Researcher: The target is charged multivesicular body protein 2a, from Protostomia.

Target sequence: MDWLFGKRISPDEMLRKNQRALNKAIRDLDREKMKMEQQEKKIIADIKKLAKEGQMDAVKIMAKDLVRTRRYIKKFMIMKANIQAVSLKIQTLKSQNTMAQAMKGVTKAMQNMNRQLNMPQIQKILQDFEKQSEIMDMKEEMINDVIDDAMEDEGDEEETDAVVSQILY

Starting minibinder: SDELLKGASVIPALLDRLIEQIGEMLKELEEDPDSPFSDERRRKLLKRILPDFREQHAEWLEFIAELRAERRRDDRDDDD

Predicted starting complex, target first:
């Protein structure tokens, strides 16, 4: 346990550790989504077989299972998208942390030099660095909007009837 | 810096939403264990990743607290 020894995880190590865990979760969720997609194909084939045998009550029961399968597949896709959004946000913070540290060092050096030389070219370079930091804040707002749009849930009897119609006709 | 603090402060909120989503899905799968979609492997996956995201959430809260403490020290240096 790192903190038991008075040791702290550096910001870069924490960011890398978190990103590795998110990537592992994405891979595990993709594997389970693929298994559910295989299950979806089997349910569709079984529905067609039962319909051919005239067992329409069983078809309706299995169509409800298909709607639930598609709902879980969608939920896993949304969960994956949310994890990817967190991963992208962490990646943006890695750029901000590195850029903020670089800007702080460069800004201090240029301010010391500018006091001696008072050159407009150095001031322009400082303004360009500050502008880059503003652009990164705008990207954060866009990422948050994507996350908010991805949080949705659906399912009903109309969807079940539509699925039966699509498969049989 | 203020930019890093602002950006990092969003991560706990994103993780809270994700933790809620995973918990709700796990509850749905456990309430219908006979469903072909309530596979034990899927339940075990969600049970495993949920504590991992809770640990990350705690780590981010600690990191943010450290950034705020650093900001307070800088503000004191400016107050004469």
């Amino acid at each position: 346990m790192d903190w038991l020894f008075g040791k702290r995880i550096s910001p870069d190590e924490m960011l890398r550790k978190n990103q590795r865990a998110l990537n592992k979760a994405i891979r595990d969720l993709d594997r389970e989504k693929m298994k559910m997609e295989q299950q979806e194909k089997k349910i569709i084939a079984d529905i067609k077989k039962l319909a051919k045998e005239g067992q329409m009550d069983a078809v309706k029961i299995m169509a409800k299972d298909l709607v639930r399968t598609r709902r879980y597949i969608k939920k896993f896709m949304i969960m994956k998208a949310n994890i990817q959004a967190v991963s992208l946000k962490i990646q943006t913070l890695k750029s901000q942390n590195t850029m903020a540290q670089a800007m702080k060092g460069v800004t201090k050096a240029m301010q010391n030099m500018n006091r001696q030389l008072n050159m407009p070219q150095i001031q322009k370079i400082l303004q360009d660095f500050e502008k880059q930091s503003e652009i990164m804040d705008m990207k954060e707002e866009m990422i948050n909007d994507v996350i908010d749009d991805a949080m949705e849930d659906e399912g009903d009897e109309e969807e079940t009837d539509a699925v039966v119609s699509q498969i049989l006709y | 810096s203020d930019e890093l603090l602002k950006g990092a402060s969003v991560i706990p909120a994103l993780l809270d939403r994700l933790i809620e989503q995973i918990g709700e899905m796990l509850k749905e799968l456990e309430e219908d264990p006979d469903s072909p979609f309530s596979d034990e492997r899927r339940r075990k996956l969600l049970k495993r990743i949920l504590p991992d995201f809770r640990e990350q959430h705690a780590e981010w809260l600690e990191f943010i607290a450290e950034l705020r403490a650093e900001r307070r020290r800088d503000d004191r240096d400016d107050d004469d």

Modeller: All structures and changes in binding described here are computed predictions, and none is confirmed by measurement.

Researcher: What does Gln56→Glu do in the binder's second helix?

Modeller: Predicted binding is reduced. Glutamine and glutamate both rest against target Asn18, and the binder even gains contacts elsewhere, so the contacts don't explain the drop. The side chains are nearly the same shape, which suggests that a negative charge is unwelcome here. The starting design remains the parent sequence.

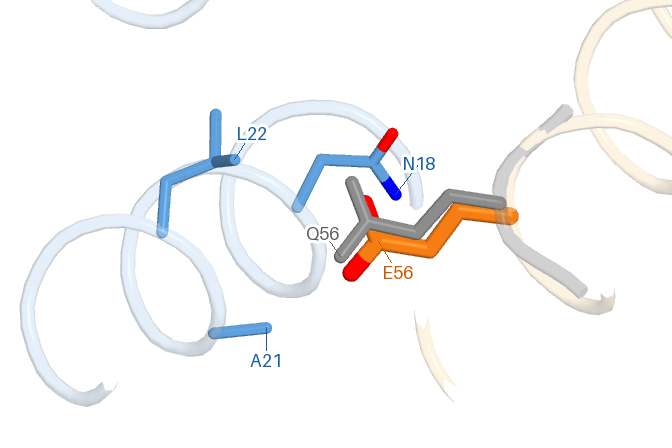
Gln56→Glu, with the old side chain in gray, the new one in orange, and target Asn18, Ala21 and Leu22 in blue. Each close-up shows one of several predicted models, with close polar atoms joined by dashes; some don't hold up in repeat predictions, and the text doesn't count them.

Researcher: And Ala8→Phe, in the first helix?

Modeller: This variant ranks lower. Alanine only grazes target Leu93, whereas phenylalanine lies against it. Meanwhile, binder Trp60 loses its own contact with that leucine, so the new ring may be displacing a more useful interaction.

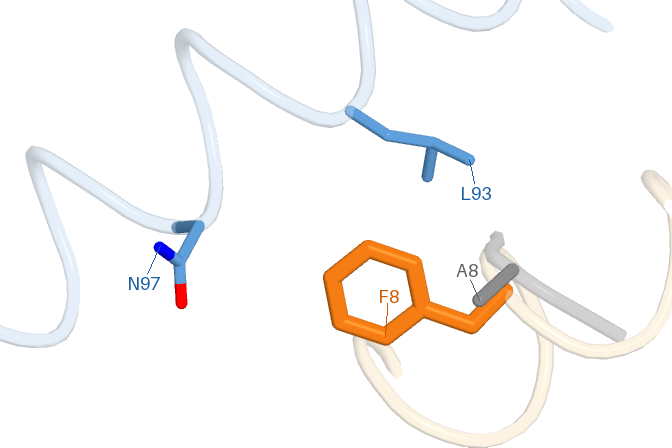
Ala8→Phe beside target Leu93 and Asn97.

Researcher: How does Ile22→Trp fare, farther along that helix?

Modeller: It gives a poorer predicted binder. Isoleucine meets target Met79, and tryptophan reaches Leu29 and Ile83 as well. However, binder Leu14 and Arg17 lose their packing with target Ile147 and Met151, respectively. Making room for the bulky ring may disturb how the rest of the helix sits.

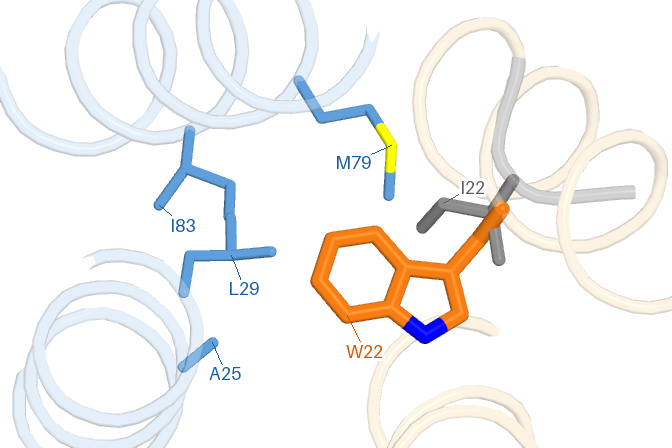
Ile22→Trp among target Ala25, Leu29, Met79 and Ile83.

Researcher: What about Phe53→Leu in the second helix?

Modeller: Predicted binding is essentially unchanged. Phenylalanine spans target Leu22 and Ile83, while the smaller leucine hardly reaches Leu22. The full ring seems dispensable when another hydrophobic side chain takes its place. Neutral replacements aren't carried forward, so Phe53 stays.

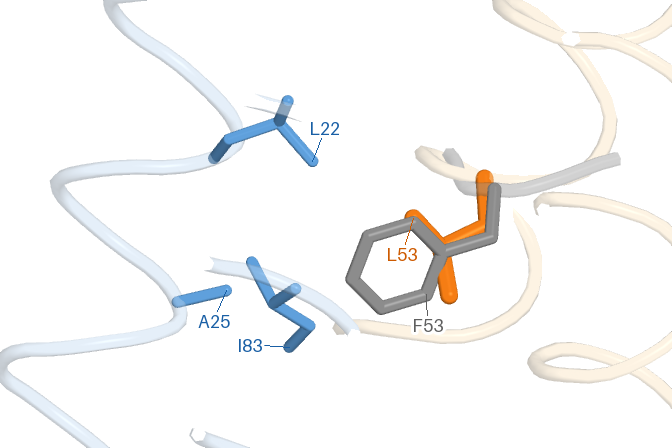
Phe53→Leu near target Leu22, Ala25 and Ile83.

Researcher: What happens with Arg17→Ala in the first helix?

Modeller: It is predicted to strengthen binding, and this variant becomes the parent sequence. Arginine forms a salt bridge with target Asp148 and leans on Met151. Alanine has no lasting contact, and binder Leu14 also lets go of target Ile147. These losses don't explain the gain. Perhaps alanine's strong helix preference helps, or the salt bridge never repays the cost of immobilizing a long, well-hydrated side chain.

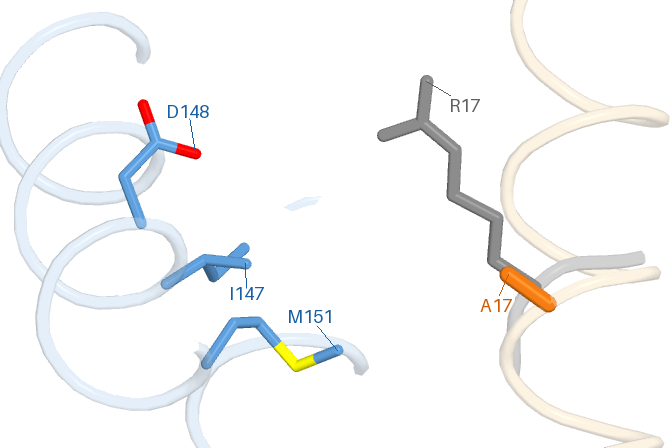
Arg17→Ala with target Ile147, Asp148 and Met151.

Researcher: On that background, what does Leu45→Gln do in the second helix?

Modeller: It ranks far lower. Leucine nestles against target Asp28 and Leu29, but with glutamine the binder can't be placed reliably, so its new contacts are unknown. The likely inference is that target Leu29 needs a nonpolar partner, and that a buried amide gives up hydrogen bonds to water without replacing them.

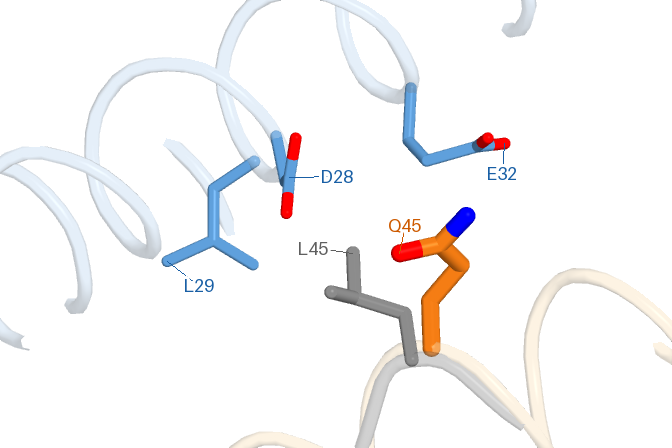
Leu45→Gln, with the variant laid onto the parent's pose beside target Asp28, Leu29 and Glu32.

Researcher: And Arg41→Tyr, a helical turn earlier?

Modeller: That is predicted to be deleterious. In the parent sequence, arginine lies close to the similarly charged target Lys35. Tyrosine removes that pairing and contacts target Asp28, Glu32 and Phe76, but the binder shifts, and its Met25 loses target Tyr72 and Phe76. The disrupted packing may outweigh what the ring adds.

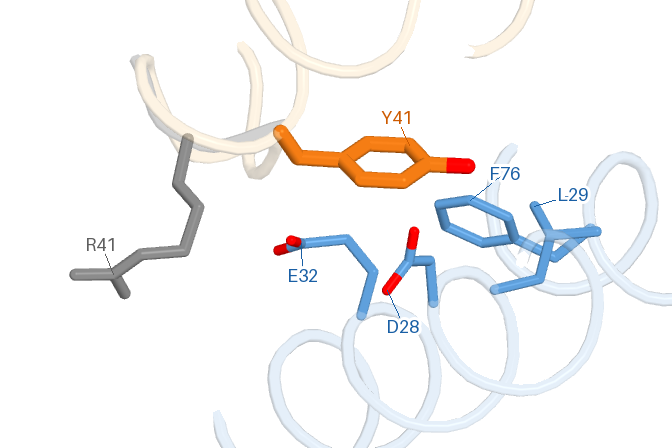
Arg41→Tyr near target Asp28, Leu29, Glu32 and Phe76, with the old binder laid onto the new pose.

Researcher: How does Leu18→Arg fare in the first helix?

Modeller: Predicted binding is greatly reduced. Leucine fits against target Asn82 and Ile83, whereas the arginine variant has no trustworthy bound arrangement. A long, charged side chain is probably hard to accommodate where leucine covers the target's hydrophobic surface.

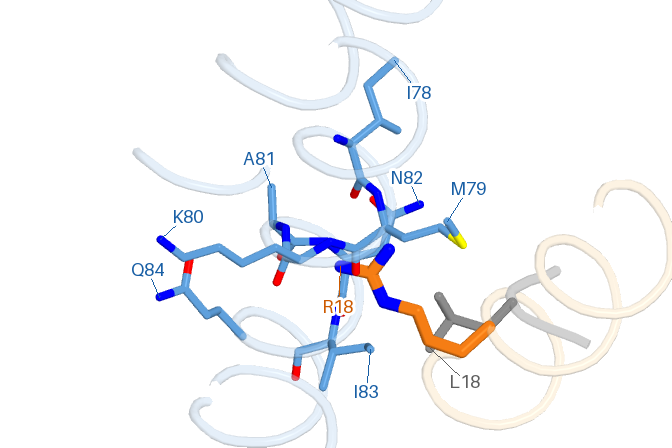
Leu18→Arg, with the variant laid onto the parent's pose near target Met79, Asn82 and Ile83.

Researcher: What about reversing a charge in the second helix, with Glu62→Arg?

Modeller: It is predicted to be neutral. Glutamate just brushes target Phe5, while arginine lies against Trp3 in a shifted pose. Trading contacts near the target's N-terminus seems to matter little, and the parent sequence stands.

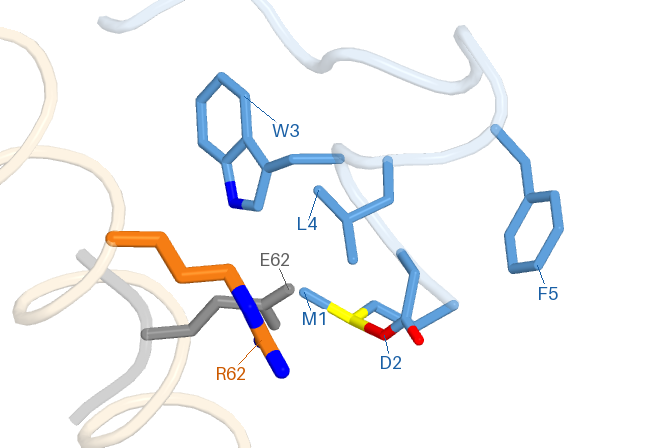
Glu62→Arg beside target Met1, Asp2, Trp3, Leu4 and Phe5.

Researcher: Back at binder position 56, what does Gln56→Met do?

Modeller: The variant is a better predicted binder, so Met56 joins Ala17 in the parent sequence. Methionine keeps glutamine's contact with target Asn18 and also reaches Leu22. A flexible, nonpolar side chain plausibly suits that leucine, which would also fit the lower ranking of charged glutamate here.

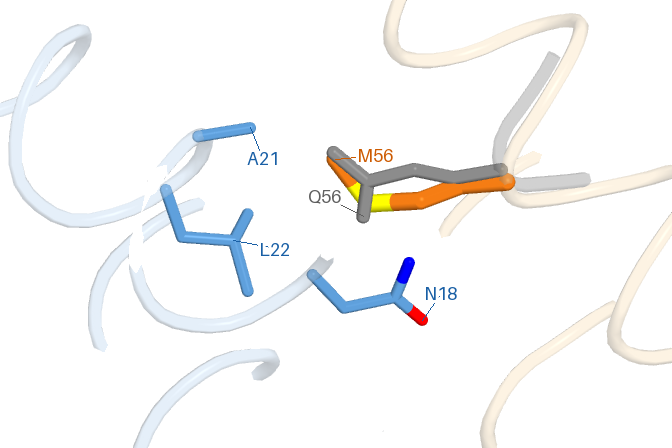
Gln56→Met with target Asn18, Ala21 and Leu22.

Researcher: How does Glu62→Val compare with this parent sequence?

Modeller: It ranks about the same. Glutamate now skims target Met1, Trp3 and Leu4. Valine meets target Phe5, Met113, Leu117 and Met119, but the pose moves and binder Phe37 loses target Arg68 and Tyr72. The gains and losses may cancel.

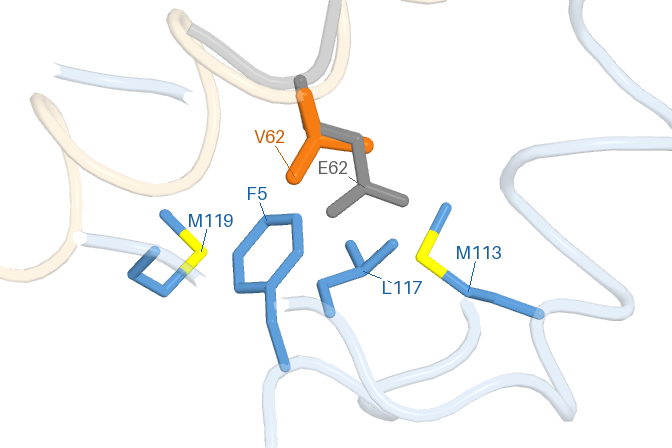
Glu62→Val among target Phe5, Met113, Leu117 and Met119, with the old binder laid onto the new pose.

Researcher: And Arg41→Lys?

Modeller: Predicted binding is about the same. In the current parent sequence, arginine forms a salt bridge with target Glu32 and touches Lys35. Lysine loses both interactions while staying near the like charge of Lys35. The bridge thus seems dispensable, and a flexible, positive side chain appears easier to fit here than tyrosine's ring.

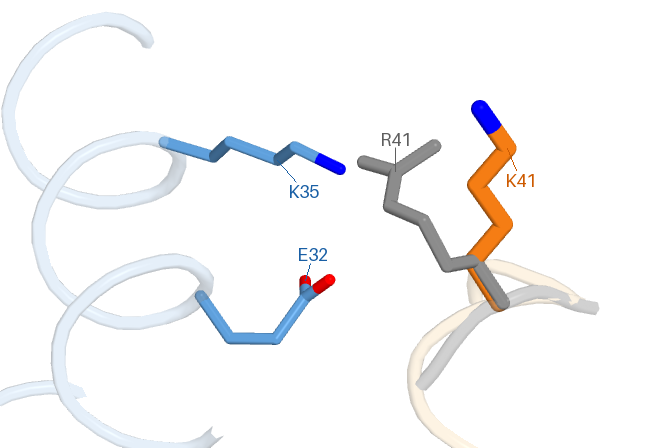
Arg41→Lys near target Glu32 and Lys35, with the old binder laid onto the new pose.

Researcher: What does Val10→Ser do in the first helix?

Modeller: The prediction is neutral. Valine rests on target Lys89, which serine scarcely reaches, and binder Phe37 loses its contact with target Arg68. Valine's contact is probably peripheral, since a small polar residue serves about as well.

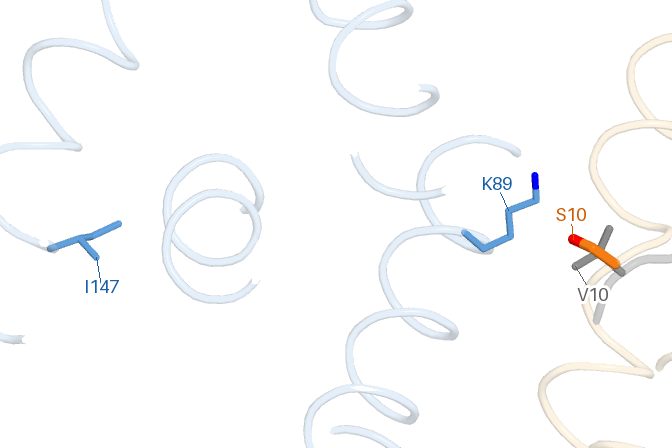
Val10→Ser with target Lys89 and Ile147.

Researcher: What about Phe63→Gln in the second helix?

Modeller: It is predicted to weaken binding. Phenylalanine covers a hydrophobic cluster of target Phe5, Pro11 and Met14. Glutamine retains only Met14, and the binder moves. Contacts gained elsewhere, including a hydrogen bond from binder Ser35 to target Arg68, apparently don't make up for the ring's broad nonpolar surface.

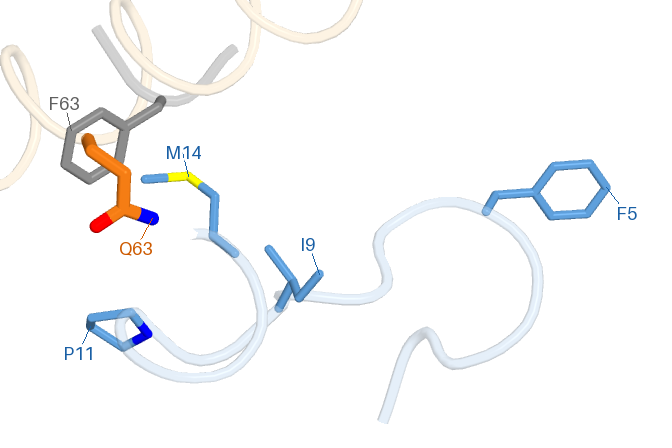
Phe63→Gln beside target Phe5, Ile9, Pro11 and Met14.

Researcher: How does Glu62→Asp fare?

Modeller: It leaves predicted binding effectively unchanged. The shorter aspartate keeps the charge but has no persistent target contact, suggesting that glutamate's glancing contacts with target Met1, Trp3 and Leu4 contribute little.

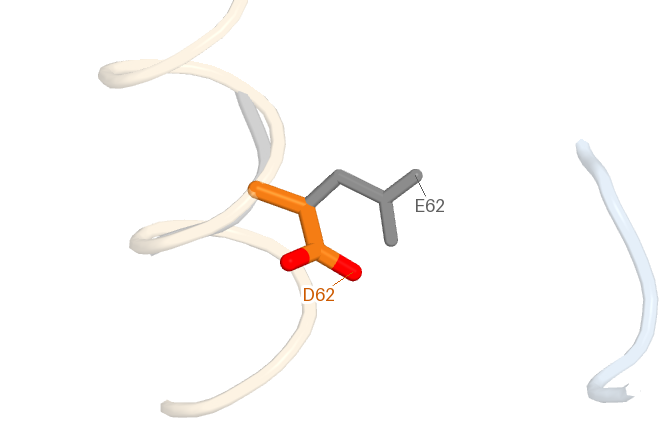
Glu62→Asp, with the old binder laid onto the new pose and no target residue close enough to draw.

Researcher: And Gly7→Asn, early in the first helix?

Modeller: It ranks alongside the parent sequence. Glycine lies just within reach of target Lys89 and Leu93, while asparagine settles against Lys89. There appears to be room for a side chain, though touching a flexible lysine may offer little.

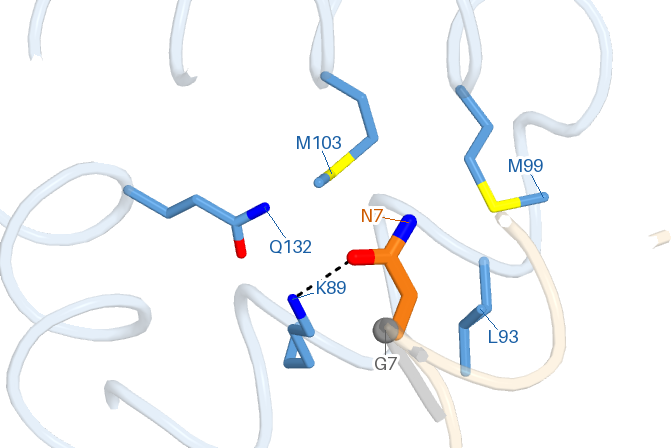
Gly7→Asn near target Lys89 and Leu93, with the old binder laid onto the new pose.

Researcher: What happens with Asp32→His, in the loop between the binder's helices?

Modeller: That replacement is predicted to be neutral. Aspartate's salt bridge with target Arg68 gives way to a hydrogen bond and packing with the same residue. As the pose shifts, binder Met25 gains a backbone hydrogen bond with target Tyr72, while binder Gln21 loses its hydrogen bond to target Asn82. It looks like an even exchange.

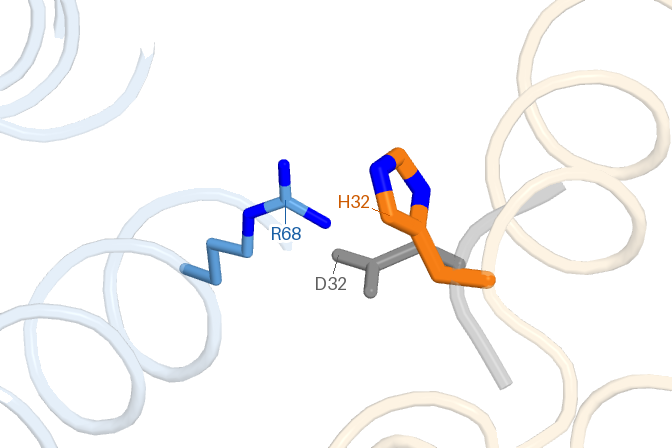
Asp32→His beside target Arg68, with the old binder laid onto the new pose.

Researcher: What does Glu62→Tyr do?

Modeller: Predicted binding hardly changes. In place of glutamate's faint contacts, tyrosine engages target Phe5, Met110, Met113 and Leu117. As with valine, the pose moves and binder Phe37 loses target Arg68 and Tyr72. Binder Arg42 also loses its salt bridge to target Glu32, so the added packing may again be offset.

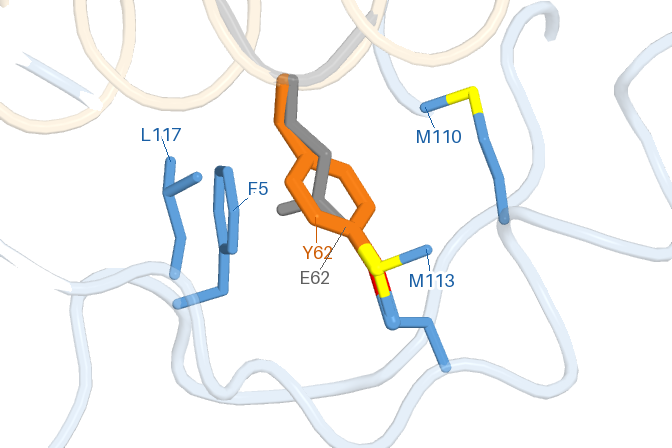
Glu62→Tyr among target Phe5, Met110, Met113 and Leu117, with the old binder laid onto the new pose.

Researcher: Which design ranks highest overall?

Modeller: Arg17→Ala + Gln56→Met. It is a far better predicted binder than the starting design, and its interface is modelled with confidence.

Final sequence: SDELLKGASVIPALLDALIEQIGEMLKELEEDPDSPFSDERRRKLLKRILPDFREMHAEWLEFIAELRAERRRDDRDDDD

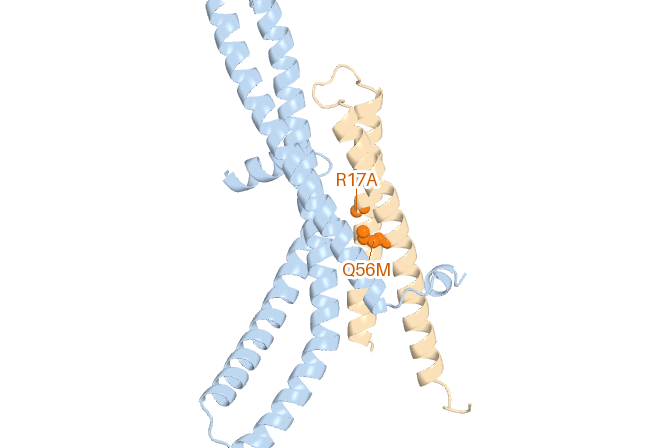
The whole final complex, with the target in pale blue, the binder in pale orange, and the side chains from Arg17→Ala + Gln56→Met as orange spheres.

Researcher: What does this target want from a binder?

Modeller: The predictions favor nonpolar side chains from both binder helices lying along the target's helices. The strongest evidence is for binder Leu18 against target Ile83 and binder Leu45 against target Asp28 and Leu29, followed by the binder's Phe63 ring over target Phe5, Pro11 and Met14. They also favor methionine at binder position 56, reaching target Leu22, and alanine over arginine at 17.

Binder Met25, Phe37 and Trp60 make broad modelled contacts, and binder Glu28, Arg42, Arg48, Glu55 and Glu59 form salt bridges, though no variant tests these residues. Binder positions 7, 10, 32, 53 and 62 tolerate the replacements tried without benefiting.

The predictions argue against polar or charged replacements at binder positions 18, 45 and 63, a negative charge at 56, and bulky rings at 8, 22 and 41, where each new contact comes with the loss of existing packing.